# Design review: a nanobody against the small subunit of propanediol dehydratase reactivation factor

A phenylalanine on a target strand sits at the heart of this site, contacted by all three CDR loops of the starting nanobody. Beside it, a helix presents leucines and glutamates, while a loop offers an arginine. The target is the small subunit of propanediol dehydratase reactivation factor.

Target sequence: MSLTEMTRPAILLLADTAAKQSGWRQLLLGMEEEGIPFVINDMDQQAMPLADRAHLAASVSPLSVGIAVGTEDIAVHDPHLPAHQPLFVLTRYPSRPAEEIRRLGCNAARLVKGLPFK

Starting nanobody: QVQLVESGGGLVQAGDSLRVSCAGSGFFDEILVMGWFRQAPGKEREFVASIFLEERKKYADSVRGRFTISRDNAESMMYLQMNSLKPEDTAVYYCAASRQVYGGRKEPSDYEYWGQGTQVTVSS

Every structure and effect on binding here is a computed estimate, presumably reasonable but not measured. Numbering is sequential along each chain, without an antibody scheme. Each mutant is built on and compared with the current lead, initially the starting nanobody, and all swaps are in the binder.

## 1. p.Leu53Ile/p.Tyr102Arg/p.Gly103Ala

In CDR2, Leu53 rests against target Arg25 and Leu29. In CDR3, Tyr102 contacts target Arg8 and Val39, while Gly103 grazes target Arg8 and Pro37. The mutant ranks far lower. It has no reliable docked position, so the cause is unclear, though an arginine beside target Arg8 could be repelled.

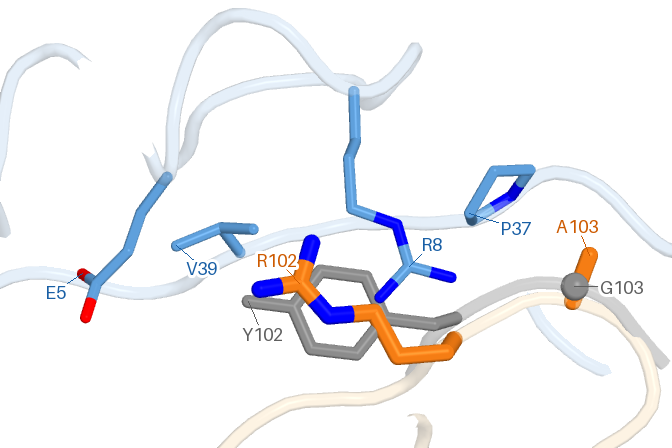
Binder p.Tyr102Arg/p.Gly103Ala near target Arg8, Pro37 and Val39, with old side chains in gray, new ones in orange and target residues in blue. Here and below, any dashes link polar atoms that lie close in one sampled model; the text goes by what most predictions agree on, which may be fewer bonds.

## 2. p.Val101Ile

Val101 in CDR3 lies against target Phe38 and shares a backbone hydrogen bond with it. Isoleucine is computed to be strongly unfavorable. It keeps those interactions and also reaches target Glu32 and Pro37, so the contacts do not explain the drop.

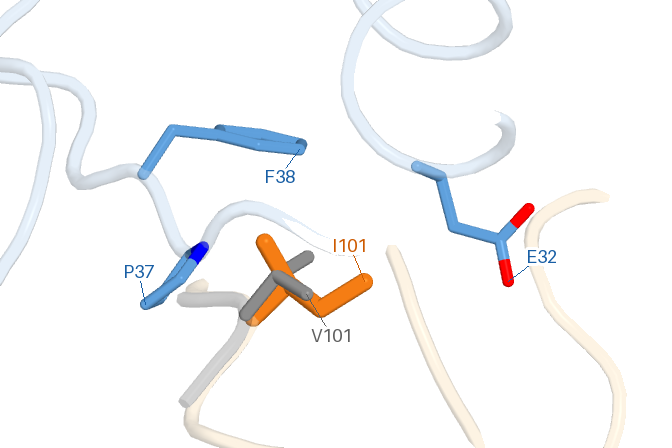
Binder p.Val101Ile with target Glu32, Pro37 and Phe38.

## 3. p.Leu32Phe

Leu32 in CDR1 touches Leu28 on the target helix and Phe38 on the target strand. With phenylalanine, the modelled interface deteriorates. The ring meets target Arg25, Leu28 and Ile40 but loses Phe38, and binder Asp29 gains a backbone hydrogen bond to target Arg25. The larger side chain may fit poorly between helix and strand.

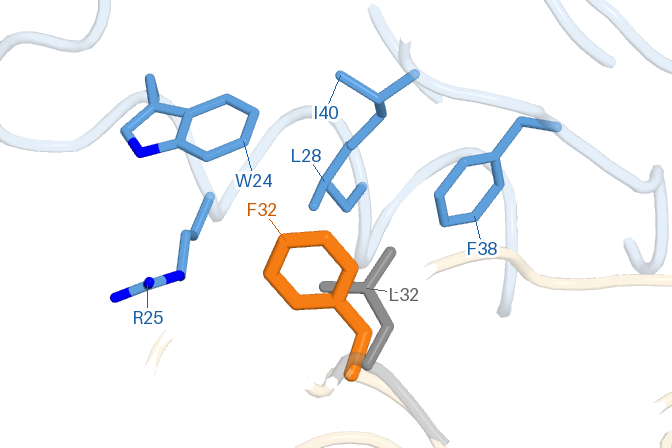
Binder p.Leu32Phe among target Arg25, Leu28, Phe38 and Ile40.

## 4. p.Phe52Gly

Phe52 in CDR2 spans target Leu28, Leu29, Glu32 and Phe38. Removing its side chain is expected to reduce affinity sharply. No dependable complex emerges, probably because glycine leaves this largely hydrophobic patch uncovered and loosens the loop.

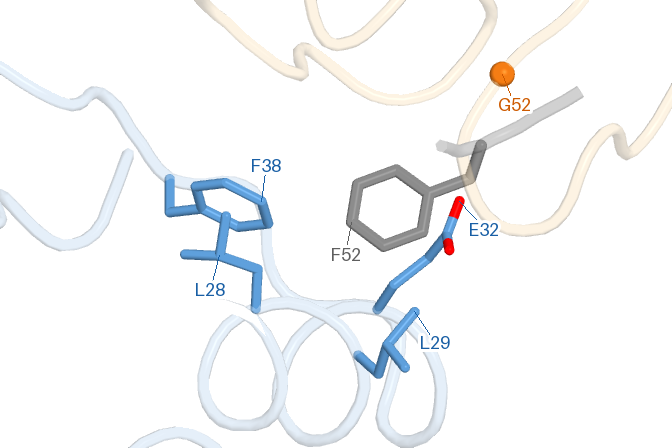
Binder p.Phe52Gly facing target Leu28, Leu29, Glu32 and Phe38.

## 5. p.Glu30Leu/p.Arg56Ile/p.Gly103Arg

Glu30 in CDR1 pairs with target Lys20 but sits near the like charge of target Asp42. Arg56 in CDR2 forms salt bridges with target Glu32 and Glu33, and binder Gly103 makes only glancing contact. Together the swaps rank far lower, and the binder's placement is uncertain. Lost charge pairing is a plausible cause, but no single swap can be blamed.

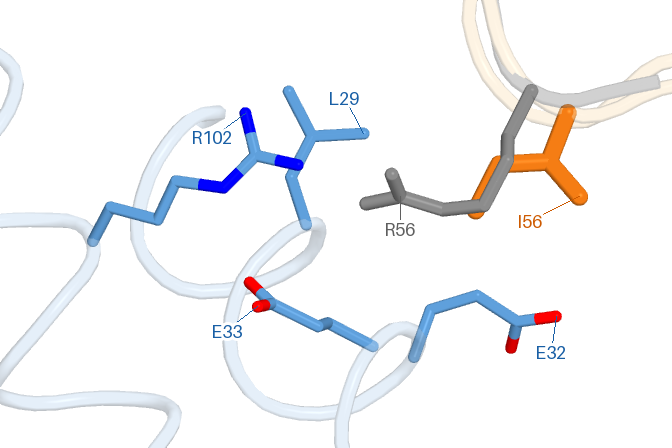
Binder p.Arg56Ile with target Leu29, Glu32, Glu33 and Arg102.

## 6. p.Arg56Tyr

Besides its salt bridges, binder Arg56 hydrogen bonds to the backbone of target Leu29 and lies near target Arg102. Tyrosine is expected to hurt badly, and the prediction settles on no clear arrangement. A neutral ring cannot balance the helix's glutamates, which likely outweighs any relief of repulsion between the arginines.

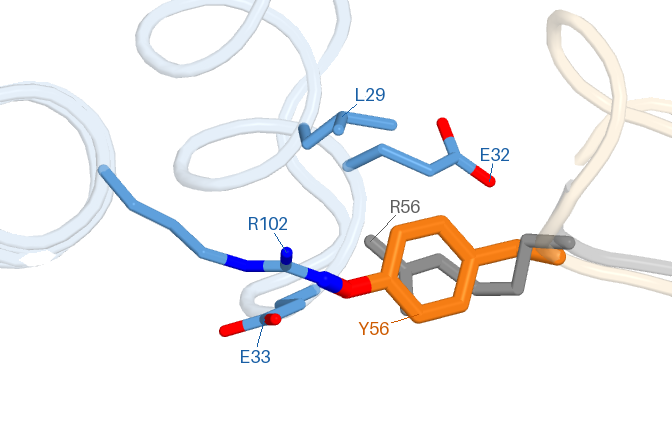
Binder p.Arg56Tyr beside target Leu29, Glu32, Glu33 and Arg102.

## 7. p.Phe52Trp

This swap enlarges the binder ring that covers target Leu28, Leu29, Glu32 and Phe38. The mutant ranks far below the current lead and cannot be placed with confidence. Taken with the glycine result, this suggests a space that needs filling but has little room beyond a phenyl ring.

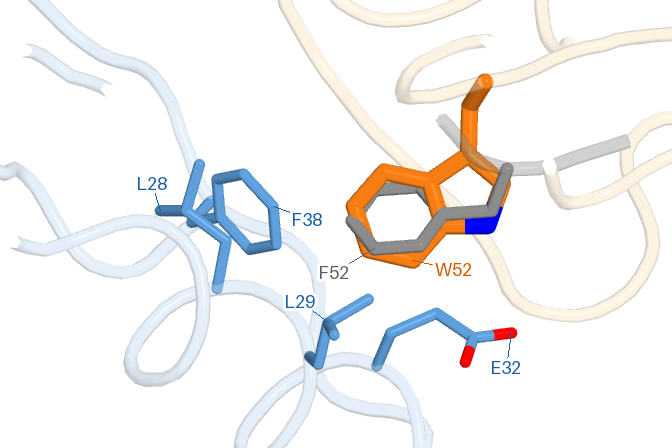
Binder p.Phe52Trp against target Leu28, Leu29, Glu32 and Phe38.

## 8. p.Tyr102Glu

Binder Tyr102 leans on target Arg8 and Val39. Glutamate is computed to be highly unfavorable, leaving no trustworthy binding geometry. Although its charge complements the arginine, it probably cannot replace the broad packing surface of the ring.

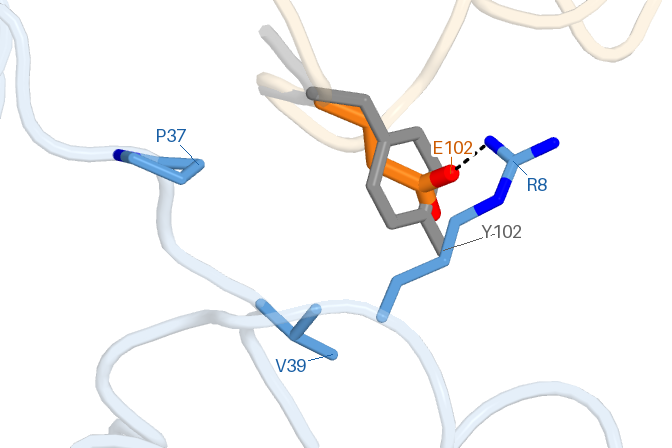
Binder p.Tyr102Glu with target Arg8, Pro37 and Val39.

## 9. p.Phe52Asn/p.Leu53Phe/p.Ser109Tyr

Binder Phe52 and Leu53 both sit against the target helix, and Ser109 in CDR3 makes a backbone hydrogen bond to target Arg8. The modelled interface deteriorates severely, to the point that new contacts cannot be assigned. A polar asparagine over the hydrophobic patch is one suspect, though either added ring could also crowd the interface.

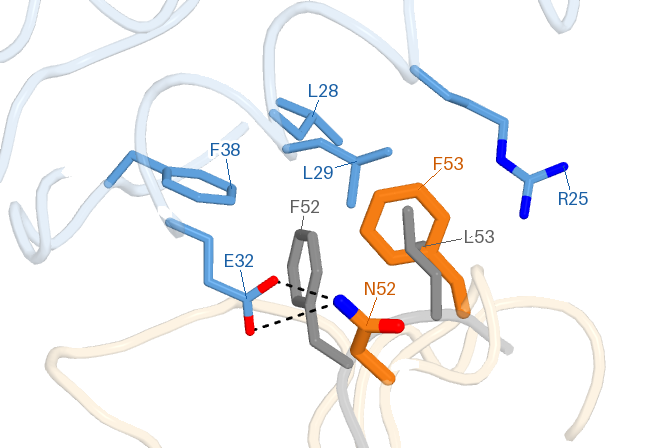
Binder p.Phe52Asn/p.Leu53Phe near target Arg25, Leu28, Leu29, Glu32 and Phe38.

## 10. p.Asp110Arg

Asp110 in CDR3 forms a salt bridge with target Arg8. Reversing its charge is expected to reduce affinity greatly. The binder finds no well-defined position, plausibly because an attraction becomes a repulsion between bulky side chains.

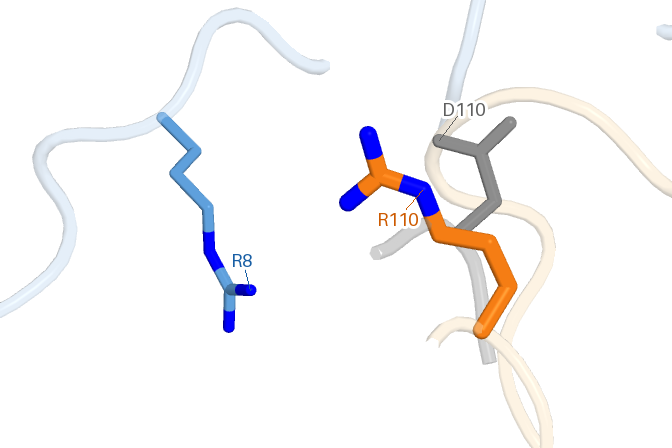
Binder p.Asp110Arg next to target Arg8.

## 11. p.Gln100Asn

Gln100 in CDR3 contacts target Val39 and hydrogen bonds to the backbone of target Ile40. The mutant ranks higher and becomes the current lead. Asparagine keeps both interactions; elsewhere, binder Leu32 gains contact with target Ile40, and binder Arg56 loses its salt bridge to target Glu33. The shorter amide may let the binder sit closer to the strand.

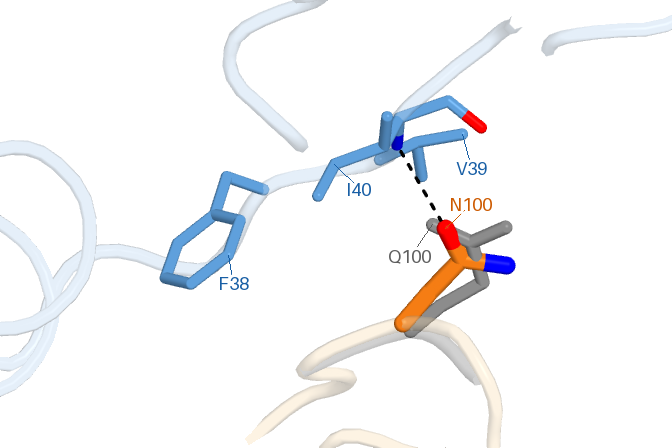
Binder p.Gln100Asn along target Phe38, Val39 and Ile40.

## 12. p.Leu32Phe/p.Tyr102Lys/p.Gly103Ser

Binder Leu32 now touches target Leu28, Phe38 and Ile40. Binder Tyr102 still meets target Arg8 and Val39, and binder Gly103 skims target Arg8 and Pro37. The combination is expected to hurt greatly, and its docking is unresolved. Phenylalanine is already unfavorable alone in mutant 3, and lysine may add repulsion from target Arg8, but their shares cannot be separated.

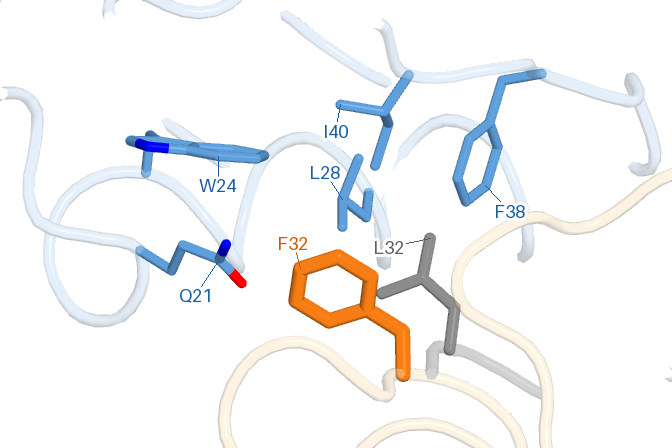
Binder p.Leu32Phe with target Trp24, Leu28, Phe38 and Ile40.

## 13. p.Glu30Pro/p.Tyr102Ser/p.Asp110His

Binder Glu30 lies near target Asp42, while binder Tyr102 and Asp110 engage target Arg8 through packing and a salt bridge, respectively. This mutant ranks far lower and yields no credible complex. Weakening the hold on that arginine could account for it, as could a proline restricting CDR1.

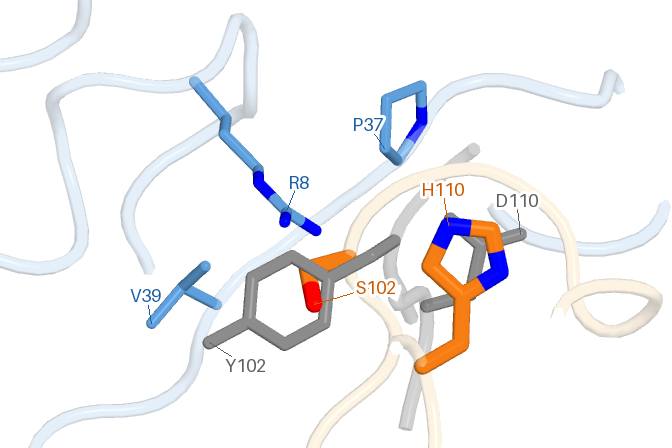
Binder p.Tyr102Ser/p.Asp110His near target Arg8, Pro37 and Val39.

## 14. p.Ile31Leu/p.Lys57Thr/p.Val101Phe

Ile31 in CDR1 and Lys57 in CDR2 make no consistent target contact, whereas binder Val101 pairs with target Phe38. The modelled interface improves, and all three swaps enter the current lead.

Binder Phe101 keeps the packing and backbone hydrogen bond with target Phe38 and extends to target Glu32, Gly35 and Ile36. Packing is lost between binder Leu53 and target Arg25, binder Arg56 and target Glu32, and binder Tyr102 and target Val39. A flat ring may suit the turn between helix and strand in a way that branched isoleucine does not, although the accompanying swaps could also be responsible.

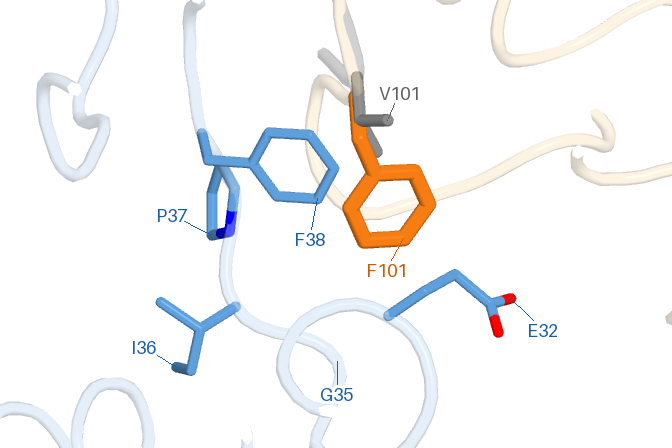
Binder p.Val101Phe with target Glu32, Gly35, Ile36, Pro37 and Phe38.

## 15. p.Leu32Val

Binder Leu32 lies against target Leu28, Phe38 and Ile40. Shortening it to valine is expected to enhance affinity, and the swap is carried forward. Valine retains only target Phe38, while binder Leu53 regains target Arg25 and adds target Leu28. Since the larger phenylalanine ranks lower at this position, less bulk here may let CDR2 settle onto the helix.

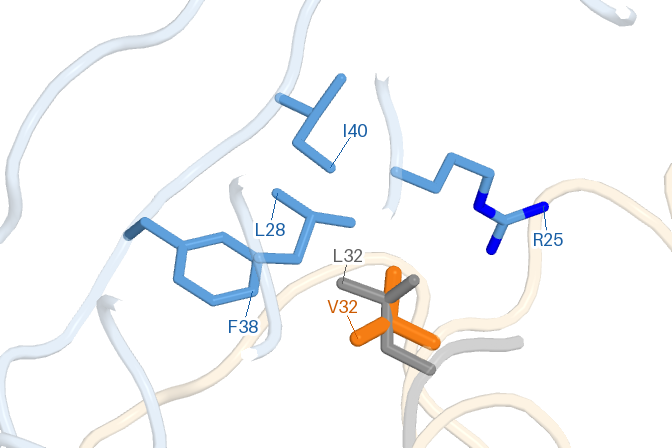
Binder p.Leu32Val among target Arg25, Leu28, Phe38 and Ile40.

## 16. p.Gly103His

In the current lead, Gly103 only brushes target Gly35 and Pro37. Histidine is computed to be very unfavorable. It reaches target Pro9, but binder Leu53 loses target Arg25. Glycine may allow a loop shape or close approach that a side chain disturbs. The earlier alanine, arginine and serine mutants fit that reading, though each carries other swaps.

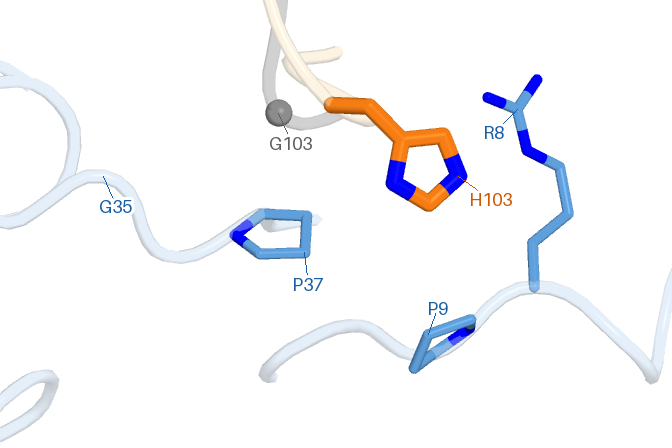
Binder p.Gly103His beside target Arg8, Pro9, Gly35 and Pro37.

## 17. p.Phe52Leu/p.Glu55Ile/p.Asp110Asn

Binder Phe52 covers target Leu28, Leu29, Glu32 and Phe38, and Glu55 in CDR2 touches target Leu29. Binder Asp110 no longer has a persistent target partner. The mutant ranks lower. Binder Leu52 loses target Leu28 and Phe38, binder Ile55 hardly reaches target Leu29, and binder Asn110 hydrogen bonds to target Arg8. Thinner hydrophobic coverage seems the likeliest cause, though no swap is isolated.

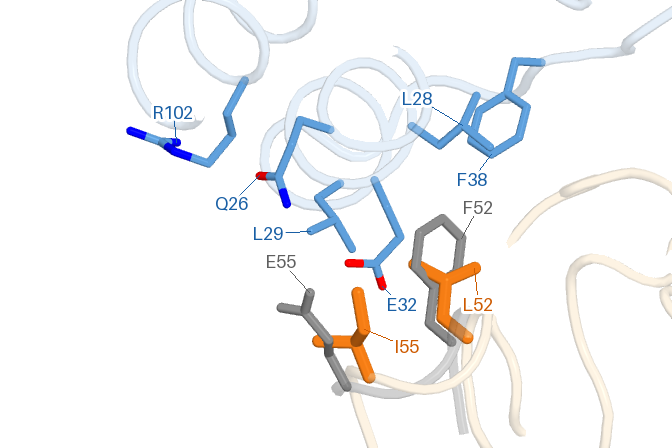
Binder p.Phe52Leu/p.Glu55Ile facing target Leu28, Leu29, Glu32 and Phe38.

## 18. p.Tyr102Glu

This swap recurs in a background where binder Tyr102 contacts only target Arg8. It is expected to hurt, though by less than in mutant 8. Glutamate stays against the arginine and adds a salt bridge, so the contacts alone do not explain the loss. An exposed ion pair may be worth less than an aromatic face against the arginine, given the cost of shedding water.

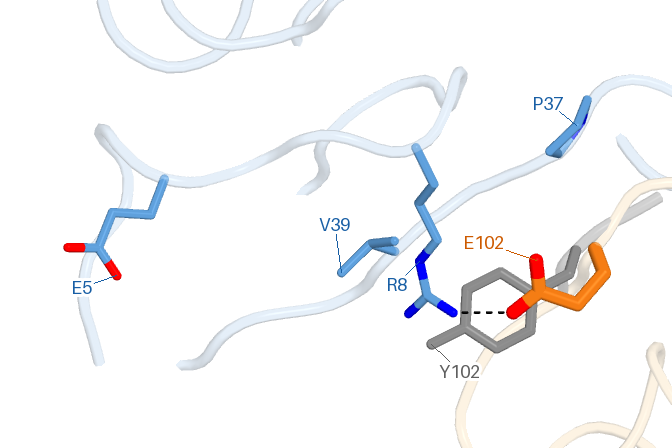
Binder p.Tyr102Glu with target Glu5, Arg8, Pro37 and Val39.

## The resulting design and the target's preferences

The best design overall is mutant 15, which ranks far higher than the start and has a confidently predicted interface. It carries p.Ile31Leu/p.Leu32Val/p.Lys57Thr/p.Gln100Asn/p.Val101Phe.

Final nanobody: QVQLVESGGGLVQAGDSLRVSCAGSGFFDELVVMGWFRQAPGKEREFVASIFLEERTKYADSVRGRFTISRDNAESMMYLQMNSLKPEDTAVYYCAASRNFYGGRKEPSDYEYWGQGTQVTVSS

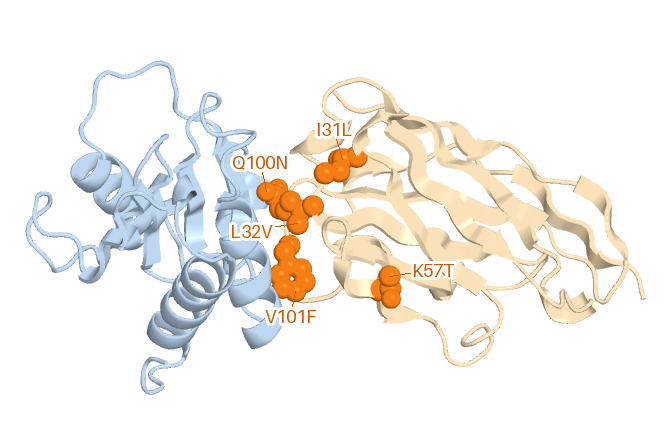
The whole final complex, with the target in pale blue, the binder in pale orange and side chains that differ from the start as orange spheres.

The predictions favor closely fitted hydrophobic cover over target Leu28, Leu29 and Phe38. In the binder, that means phenylalanine at 52, supported by Leu53 and a compact valine at 32. Along the target strand, they favor a short amide at binder 100, bonding to the backbone of target Ile40, and backbone pairing between binder 101 and target Phe38. Phenylalanine appears to suit position 101, though it is tested only alongside other swaps.

Around this core, the favored design sets binder Arg56 against target Glu32 and Glu33, with binder Arg105 also pairing with that Glu32. Target Arg8 is held by the ring of binder Tyr102 and a backbone hydrogen bond with binder Ser109.

In the binder, the predictions argue against removing or enlarging the ring at 52, extra bulk at 32, losing the positive charge at 56, isoleucine at 101, glutamate at 102, replacing Gly103, and arginine at 110. They appear to reward overall fit above added contacts, since a side chain can touch more of this target and still rank lower.